# A nanobody against a TfoX/Sxy family regulator

The surface covered by this nanobody was built from β-strands and their connecting loops, with a patch of aromatic and aliphatic side chains bordered by threonines and arginines. It belonged to a TfoX/Sxy family transcriptional regulator of competence genes from Actinomycetes, and the sequence used may represent a single domain.

Target sequence: MTGSRALADHVLDLLGPRSDVGLAPFFGGWSLRHRGRQVGIVMDTVYARVDLAHRDTWYDNGSVPFRYTTRGRTVTVEAYWSVPAGALDDPDRLRDLFCGTDHDSPTVPDRPPGVTTARPS

Starting nanobody: QVQLVESGGGLVQAGGSLRLSCAASGRTSNIVSIGWFRQAPGKERDIVAAILIAFDATYYADSVKGRFTISRDNAKNTVYLQMNSLKPEDTAVYYCNAVIASSSGRELSDSWGQGTQVTVSS

The predicted pose of the binder on its target:
Amino acid sequence: MTGSRALADHVLDLLGPRSDVGLAPFFGGWSLRHRGRQVGIVMDTVYARVDLAHRDTWYDNGSVPFRYTTRGRTVTVEAYWSVPAGALDDPDRLRDLFCGTDHDSPTVPDRPPGVTTARPS
Amino acid sequence: QVQLVESGGGLVQAGGSLRLSCAASGRTSNIVSIGWFRQAPGKERDIVAAILIAFDATYYADSVKGRFTISRDNAKNTVYLQMNSLKPEDTAVYYCNAVIASSSGRELSDSWGQGTQVTVSS
Repeated sequence: MTGSRALADHVLDLLGPRSDVGLAPFFGGWSLRHRGRQVGIVMDTVYARVDLAHRDTWYDNGSVPFRYTTRGRTVTVEAYWSVPAGALDDPDRLRDLFCGTDHDSPTVPDRPPGVTTARPS
Repeated sequence: QVQLVESGGGLVQAGGSLRLSCAASGRTSNIVSIGWFRQAPGKERDIVAAILIAFDATYYADSVKGRFTISRDNAKNTVYLQMNSLKPEDTAVYYCNAVIASSSGRELSDSWGQGTQVTVSS
């Protein structure tokens, strides 16, 4: 059972109180904010903000972009990509994603089994 | 309620430019995204470009990347679509759209403008 608040609290607990990462409400889930910037969101899982230059790498590692639906339309938000399951319990990986010196270009996640083809848009 | 008023459509020769404006008024604090869709006769209404305010991101359809630029004047709640290098294929009614979250943030609804015609002659 995963509620978005329980998952958000888990991430904050691993980041620690000195991380300067906080929560704000976000569409029935949570925004992860670091020094005034939204660095991630917590919905069904944790999504990290990823800049354009690194999105193909996240796709190739098996991450998916965040998507939401309005009145039967699906919107793909290519700025936010799912954090690999292995990283969700790793404090060092979470700090690299959300507290690092380059918040718009987080460390490339561990590569899962090969994913090819054009990324969704 | 959010109200959207478009302006700036018209007739232009291929290769020309137009700038569309969309002014948002009313309860604008819960806008998730604001942007532009277009609909040519006999076709479905398709997204063109949007500012994804909640995500601090922008979206462009592939057919307009490099030619169209969306921007926002935060002080005026106004969104602009600068359309350069226009082609006859860009001919459509252009609709401003806002996606609005409920007070709980769990439900999304749309608000639409009345549309503005853009016609690109060859």

Residues are numbered sequentially along each chain, not by an antibody scheme. Every structure and every verdict on binding came from computation, and none was measured. Each candidate was compared with the parent sequence, meaning the best design up to that point.

## The CDR3 edge near the target's Arg73

Introduced into the binder, D110Q gave a predicted affinity that was severely compromised. In the parent sequence, Asp110 of CDR3 formed a salt bridge with the target's Arg73. Glutamine can hydrogen-bond but has no charge, and the candidate could not be placed confidently on the target. The lost charge was a plausible cause.

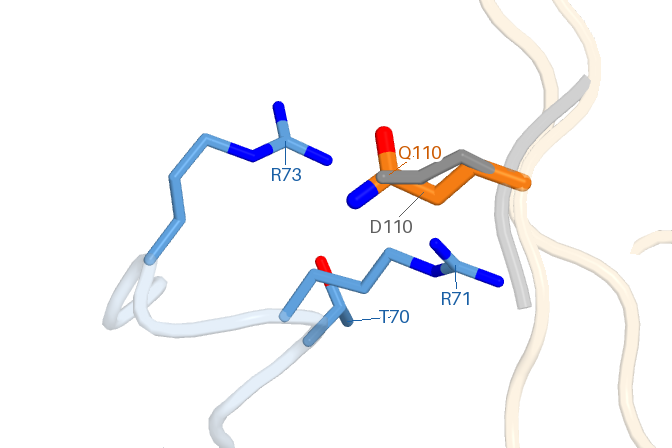
D110Q overlaid on the parent's pose near target Thr70, Arg71 and Arg73, with the old side chain gray, the new one orange and target residues blue. Here and below, any dashes link polar atoms that lie close in one sampled model; the description keeps to bonds found in a majority of the models.

For R106L/D110Y, predicted affinity was far lower than the parent's. The binder's Arg106 had only grazed the target's Gly28, whereas Asp110 had paired with Arg73. No reliable pose emerged. Losing the acid again was the natural suspect, but the two swaps could not be separated.

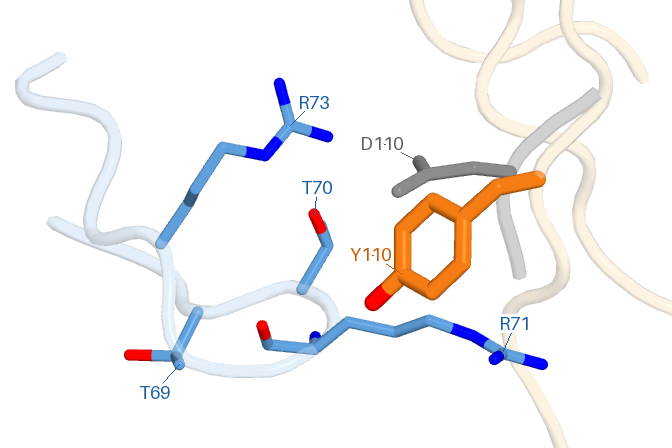
D110Y overlaid on the parent's pose, with target Thr69, Thr70, Arg71 and Arg73.

According to the prediction, D110L made binding much weaker. Leucine is close to aspartate in size and branching, yet offers the target's Arg73 neither charge nor hydrogen bonds. The model found no dependable pose, suggesting that shape alone was not enough at this polar edge.

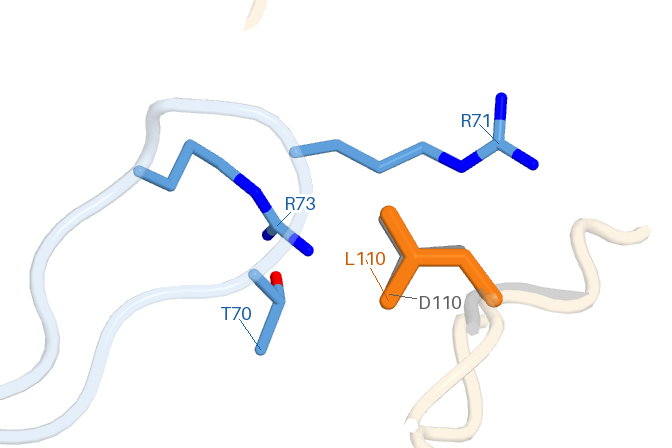
D110L overlaid on the parent's pose beside target Thr70, Arg71 and Arg73.

## The aromatic patch and its rim

When the binder carried F55Y/L108F, its predicted affinity fell. Phe55 of CDR2 had nestled among the target's Phe26, Ile41, Phe66, Tyr68, Val77 and Tyr80, with a backbone hydrogen bond to Arg49. Leu108 of CDR3 had rested against target Tyr68 and Thr70. The candidate's placement was uncertain. Burying a hydroxyl in a greasy pocket can be costly, but the larger ring at 108 could equally have been responsible.

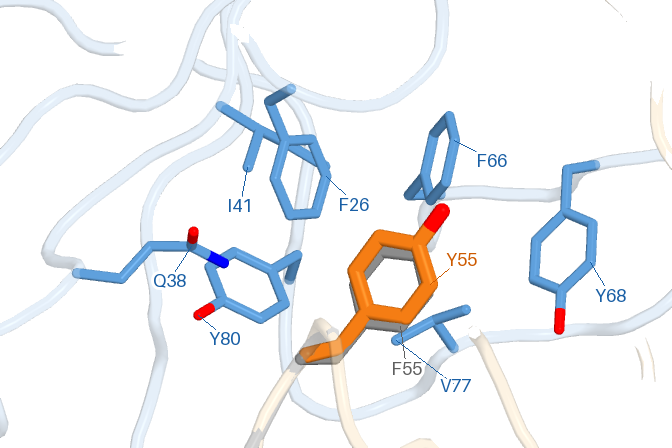
F55Y among target Phe26, Gln38, Ile41, Phe66, Tyr68, Val77 and Tyr80.

Modelled binding to the target under V32I was improved. Val32 of CDR1 had packed against the target's Phe27, and isoleucine kept that contact while also reaching Tyr68. One extra carbon probably filled space between the rings while preserving valine's β-branched shape. This candidate became the parent sequence.

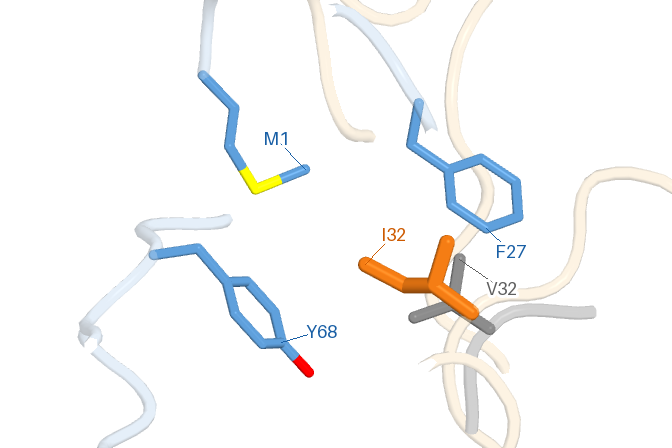
V32I with target Met1, Phe27 and Tyr68.

Introducing L108Y/D110N sharply compromised the predicted affinity. In the new parent, the binder's Leu108 lay against target Tyr68, and Asp110 hydrogen-bonded to Thr70 instead of pairing with Arg73. The candidate had no trustworthy pose. Asparagine could in principle have kept that hydrogen bond, so the missing charge, the bulkier tyrosine or both may have mattered.

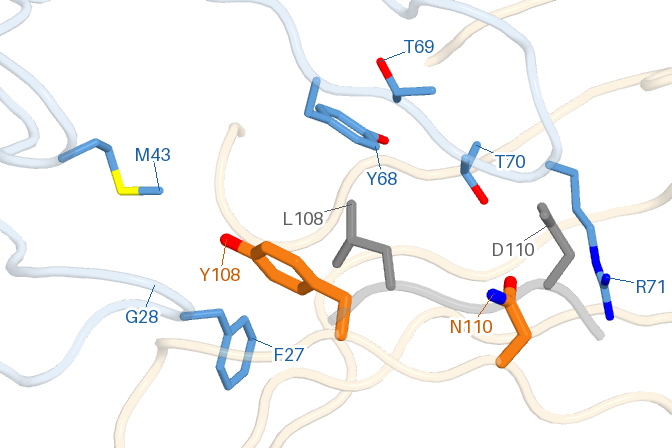
L108Y/D110N with target Phe27, Gly28, Met43, Tyr68, Thr69, Thr70 and Arg71.

The G105D candidate had a much lower computed affinity than the parent sequence. Gly105 of CDR3 had only brushed the target's Met1, Phe27 and Gly28, and with aspartate there the binder could not be positioned with confidence. A carboxylate beside this largely nonpolar surface would probably have shed water without finding a partner.

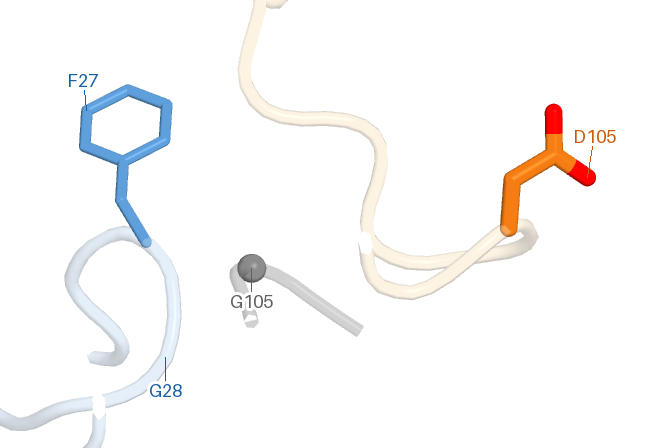
G105D overlaid on the parent's pose next to target Phe27 and Gly28.

On this prediction, D110E made binding weaker. Glutamate retained the charge of the binder's Asp110, which had hydrogen-bonded to the target's Thr70, but added a methylene. No convincing pose resulted, although the decline was milder than with glutamine or leucine in the earlier parent. Both charge and reach seemed to count.

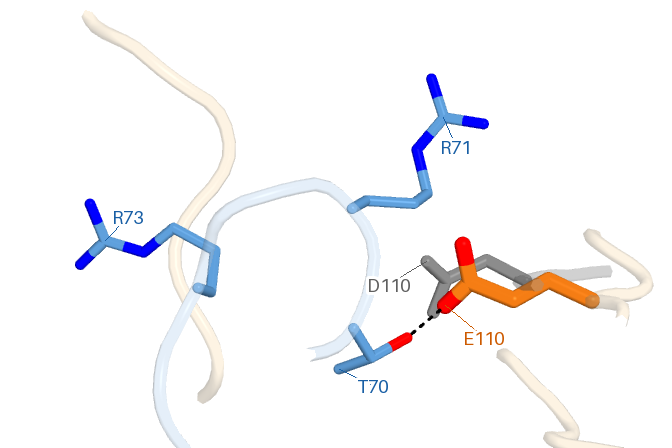
D110E beside target Thr70, Arg71 and Arg73.

## The tips of CDR2 and CDR3

With D56Y/G105W in the binder, predicted affinity rose. Asp56 of CDR2 had made only a backbone hydrogen bond to the target's Arg49. Tyrosine kept it and added packing against target Gln38, Pro106 and Val108. Where Gly105 had hardly touched the target, tryptophan lay against Phe27, Met43, Phe66 and Tyr68 and made a backbone-to-backbone hydrogen bond with Phe27.

The pose shifted, and the binder's Phe55 gained a backbone hydrogen bond to target Tyr80. Both new rings plausibly helped by covering nonpolar surface, though neither could be credited alone. The pair was carried forward in the parent sequence.

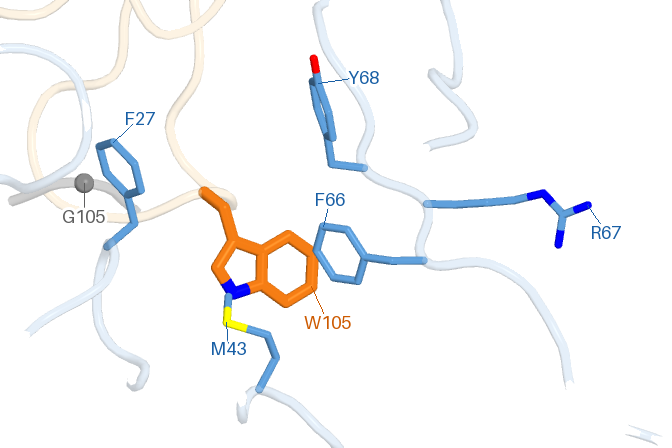
G105W with target Phe27, Met43, Phe66, Arg67 and Tyr68, the previous binder overlaid on the new pose.

Under S103Y/D110A, computed binding was impaired. The binder's Ser103 had skimmed target Phe27, Gly28 and Ala118, and tyrosine there made a backbone-to-backbone hydrogen bond with Gly28. Asp110, paired with Arg73 again in this parent, gave way to an alanine that scarcely reached Thr70.

Meanwhile, the binder's framework residues Glu44 and Asp46 formed salt bridges with target Arg73, and its Leu52 gained contact with Val75. Those substitute acids may have softened the loss of Asp110, but the effect of each swap remained unresolved.

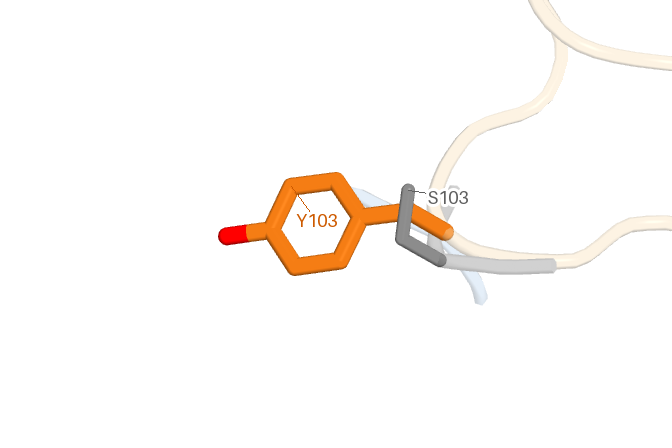
S103Y with the previous binder overlaid on the new pose and no target residue close enough to draw.

Placed in the binder, Y56G/W105G left the predicted affinity badly compromised. The swaps removed the tyrosine that had lain on target Gln38, Pro106 and Val108, and the tryptophan that had covered Phe27, Met43, Phe66 and Tyr68. No credible pose remained, consistent with the loss of so much packing.

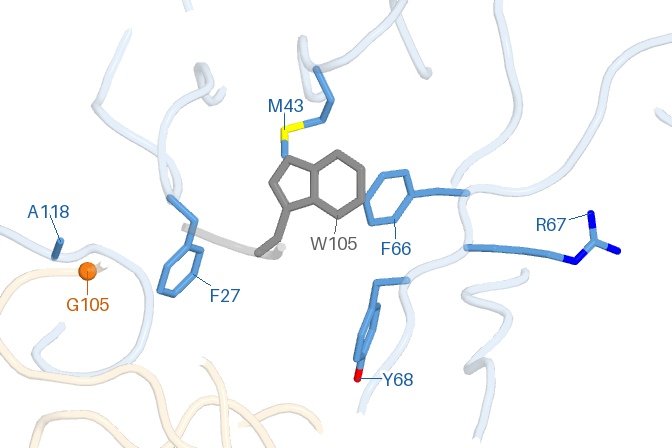
W105G overlaid on the parent's pose, with target Phe27, Met43, Phe66, Arg67, Tyr68 and Ala118.

For Y56G alone, modelled affinity was also far lower than the parent's. Even with Trp105 present, removing the ring from target Gln38, Pro106 and Val108 left the pose unresolved. Aspartate had supported a pose without that packing, so glycine may also have loosened the backbone that bonded to Arg49. This swap could account for the preceding result by itself, leaving the separate contribution of Trp105 unknown.

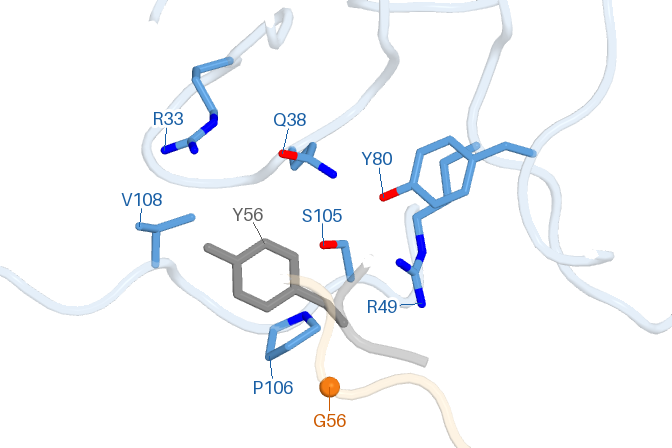
Y56G overlaid on the parent's pose, with target Arg33, Gln38, Arg49, Tyr80, Ser105, Pro106 and Val108.

## In and around CDR1 and CDR2

The prediction for I53T was much weaker binding. Neither isoleucine nor threonine at this CDR2 position touched the target consistently, so direct contacts did not explain the result. The pose shifted, however, and the smaller, more polar residue may have given less support to the loop carrying Phe55 and Tyr56.

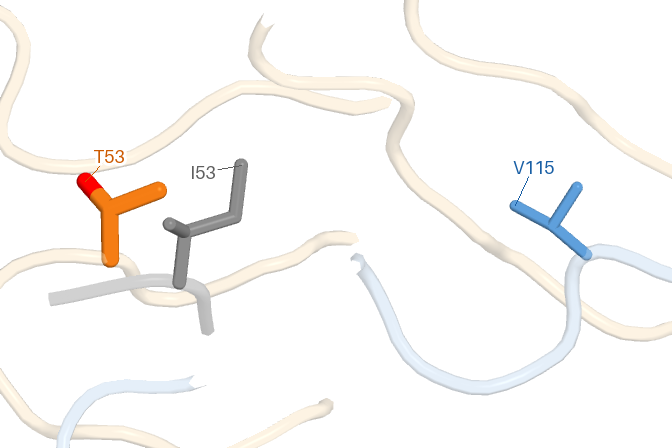
I53T with target Val115.

Once the binder carried T28E, its expected affinity rose. Thr28 of CDR1 had no persistent contact, whereas Glu28 made a backbone-to-backbone hydrogen bond with Val115 in the target's C-terminal stretch. The binder's Asp46 also gained a salt bridge with target Arg73. Because the bond to Val115 did not involve the carboxylate, the benefit may have come through loop conformation. This candidate became the parent sequence.

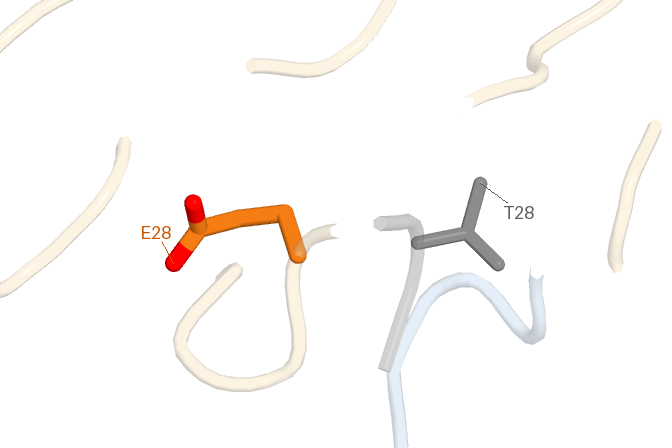
T28E with the previous binder overlaid on the new pose and no target residue near enough to draw.

Predicted binding under L52I was greatly impaired. Leu52 of CDR2 had packed against the target's Val75 and Val77, but isoleucine only grazed those residues and Tyr68. The binder's Ile47 also lost its contact with target Arg73. Moving the branch closer to the backbone apparently spoiled the fit, despite an identical chemical formula.

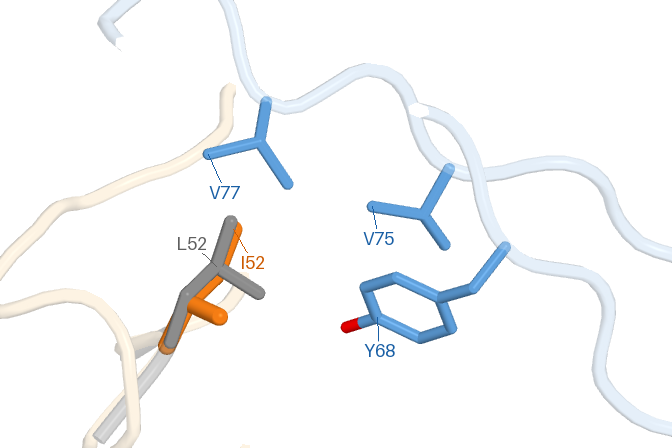
L52I beside target Tyr68, Val75 and Val77.

Introduced into the binder, F55L gave a severely reduced predicted affinity. Phe55 had filled the pocket lined by target Phe26, Ile41, Phe66, Tyr68, Val77 and Tyr80, with backbone hydrogen bonds to Arg49 and Tyr80. The leucine candidate settled into no reliable pose. Although hydrophobic, leucine probably lacked the volume and flat face that this aromatic pocket required.

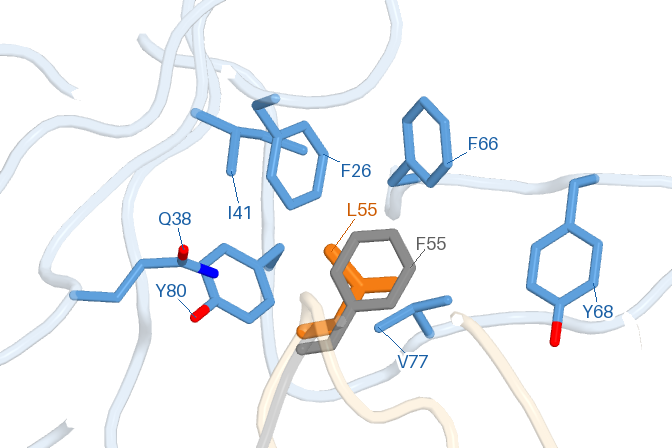
F55L overlaid on the parent's pose among target Phe26, Gln38, Ile41, Phe66, Tyr68, Val77 and Tyr80.

## The interface as a whole

The best design carried T28E/V32I/D56Y/G105W. Its predicted binding was far better than that of the starting nanobody, and its interface was modelled with moderate confidence.

Final nanobody: QVQLVESGGGLVQAGGSLRLSCAASGRESNIISIGWFRQAPGKERDIVAAILIAFYATYYADSVKGRFTISRDNAKNTVYLQMNSLKPEDTAVYYCNAVIASSSWRELSDSWGQGTQVTVSS

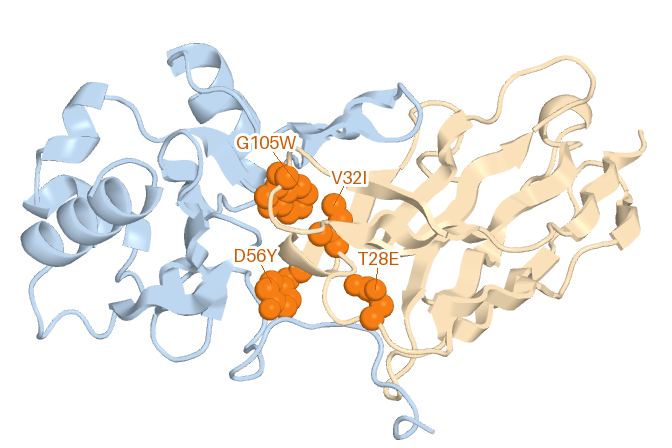
The whole final complex, with the target pale blue, the binder pale orange and side chains that differ from the start shown as orange spheres.

The predictions favored a binder that covered the target's aromatic patch with closely fitting nonpolar side chains. Binder Phe55 occupied the central pocket, Ile32 spanned target Phe27 and Tyr68, and Leu52 met target Val75 and Val77. Large rings were favored as a pair, with Tyr56 toward target Gln38, Pro106 and Val108, and Trp105 over Phe27, Met43, Phe66 and Tyr68.

At the edges, the predictions favored a short acid at binder position 110, near target Thr70, Arg71 and Arg73. Every candidate that replaced this aspartate fared worse, even though its partner varied between models. They also favored Glu28, whose backbone met target Val115, and keeping Ile53, which packed against target Pro113 in the final model.

The choices to avoid, on these predictions, were a neutral or longer side chain at 110, aspartate at 105, glycine at 56, leucine at 55, threonine at 53 and isoleucine at 52. Tyrosine at 55 and aromatic rings at 108 appeared only in unfavorable pairs, so they remained suspect without being individually ruled out.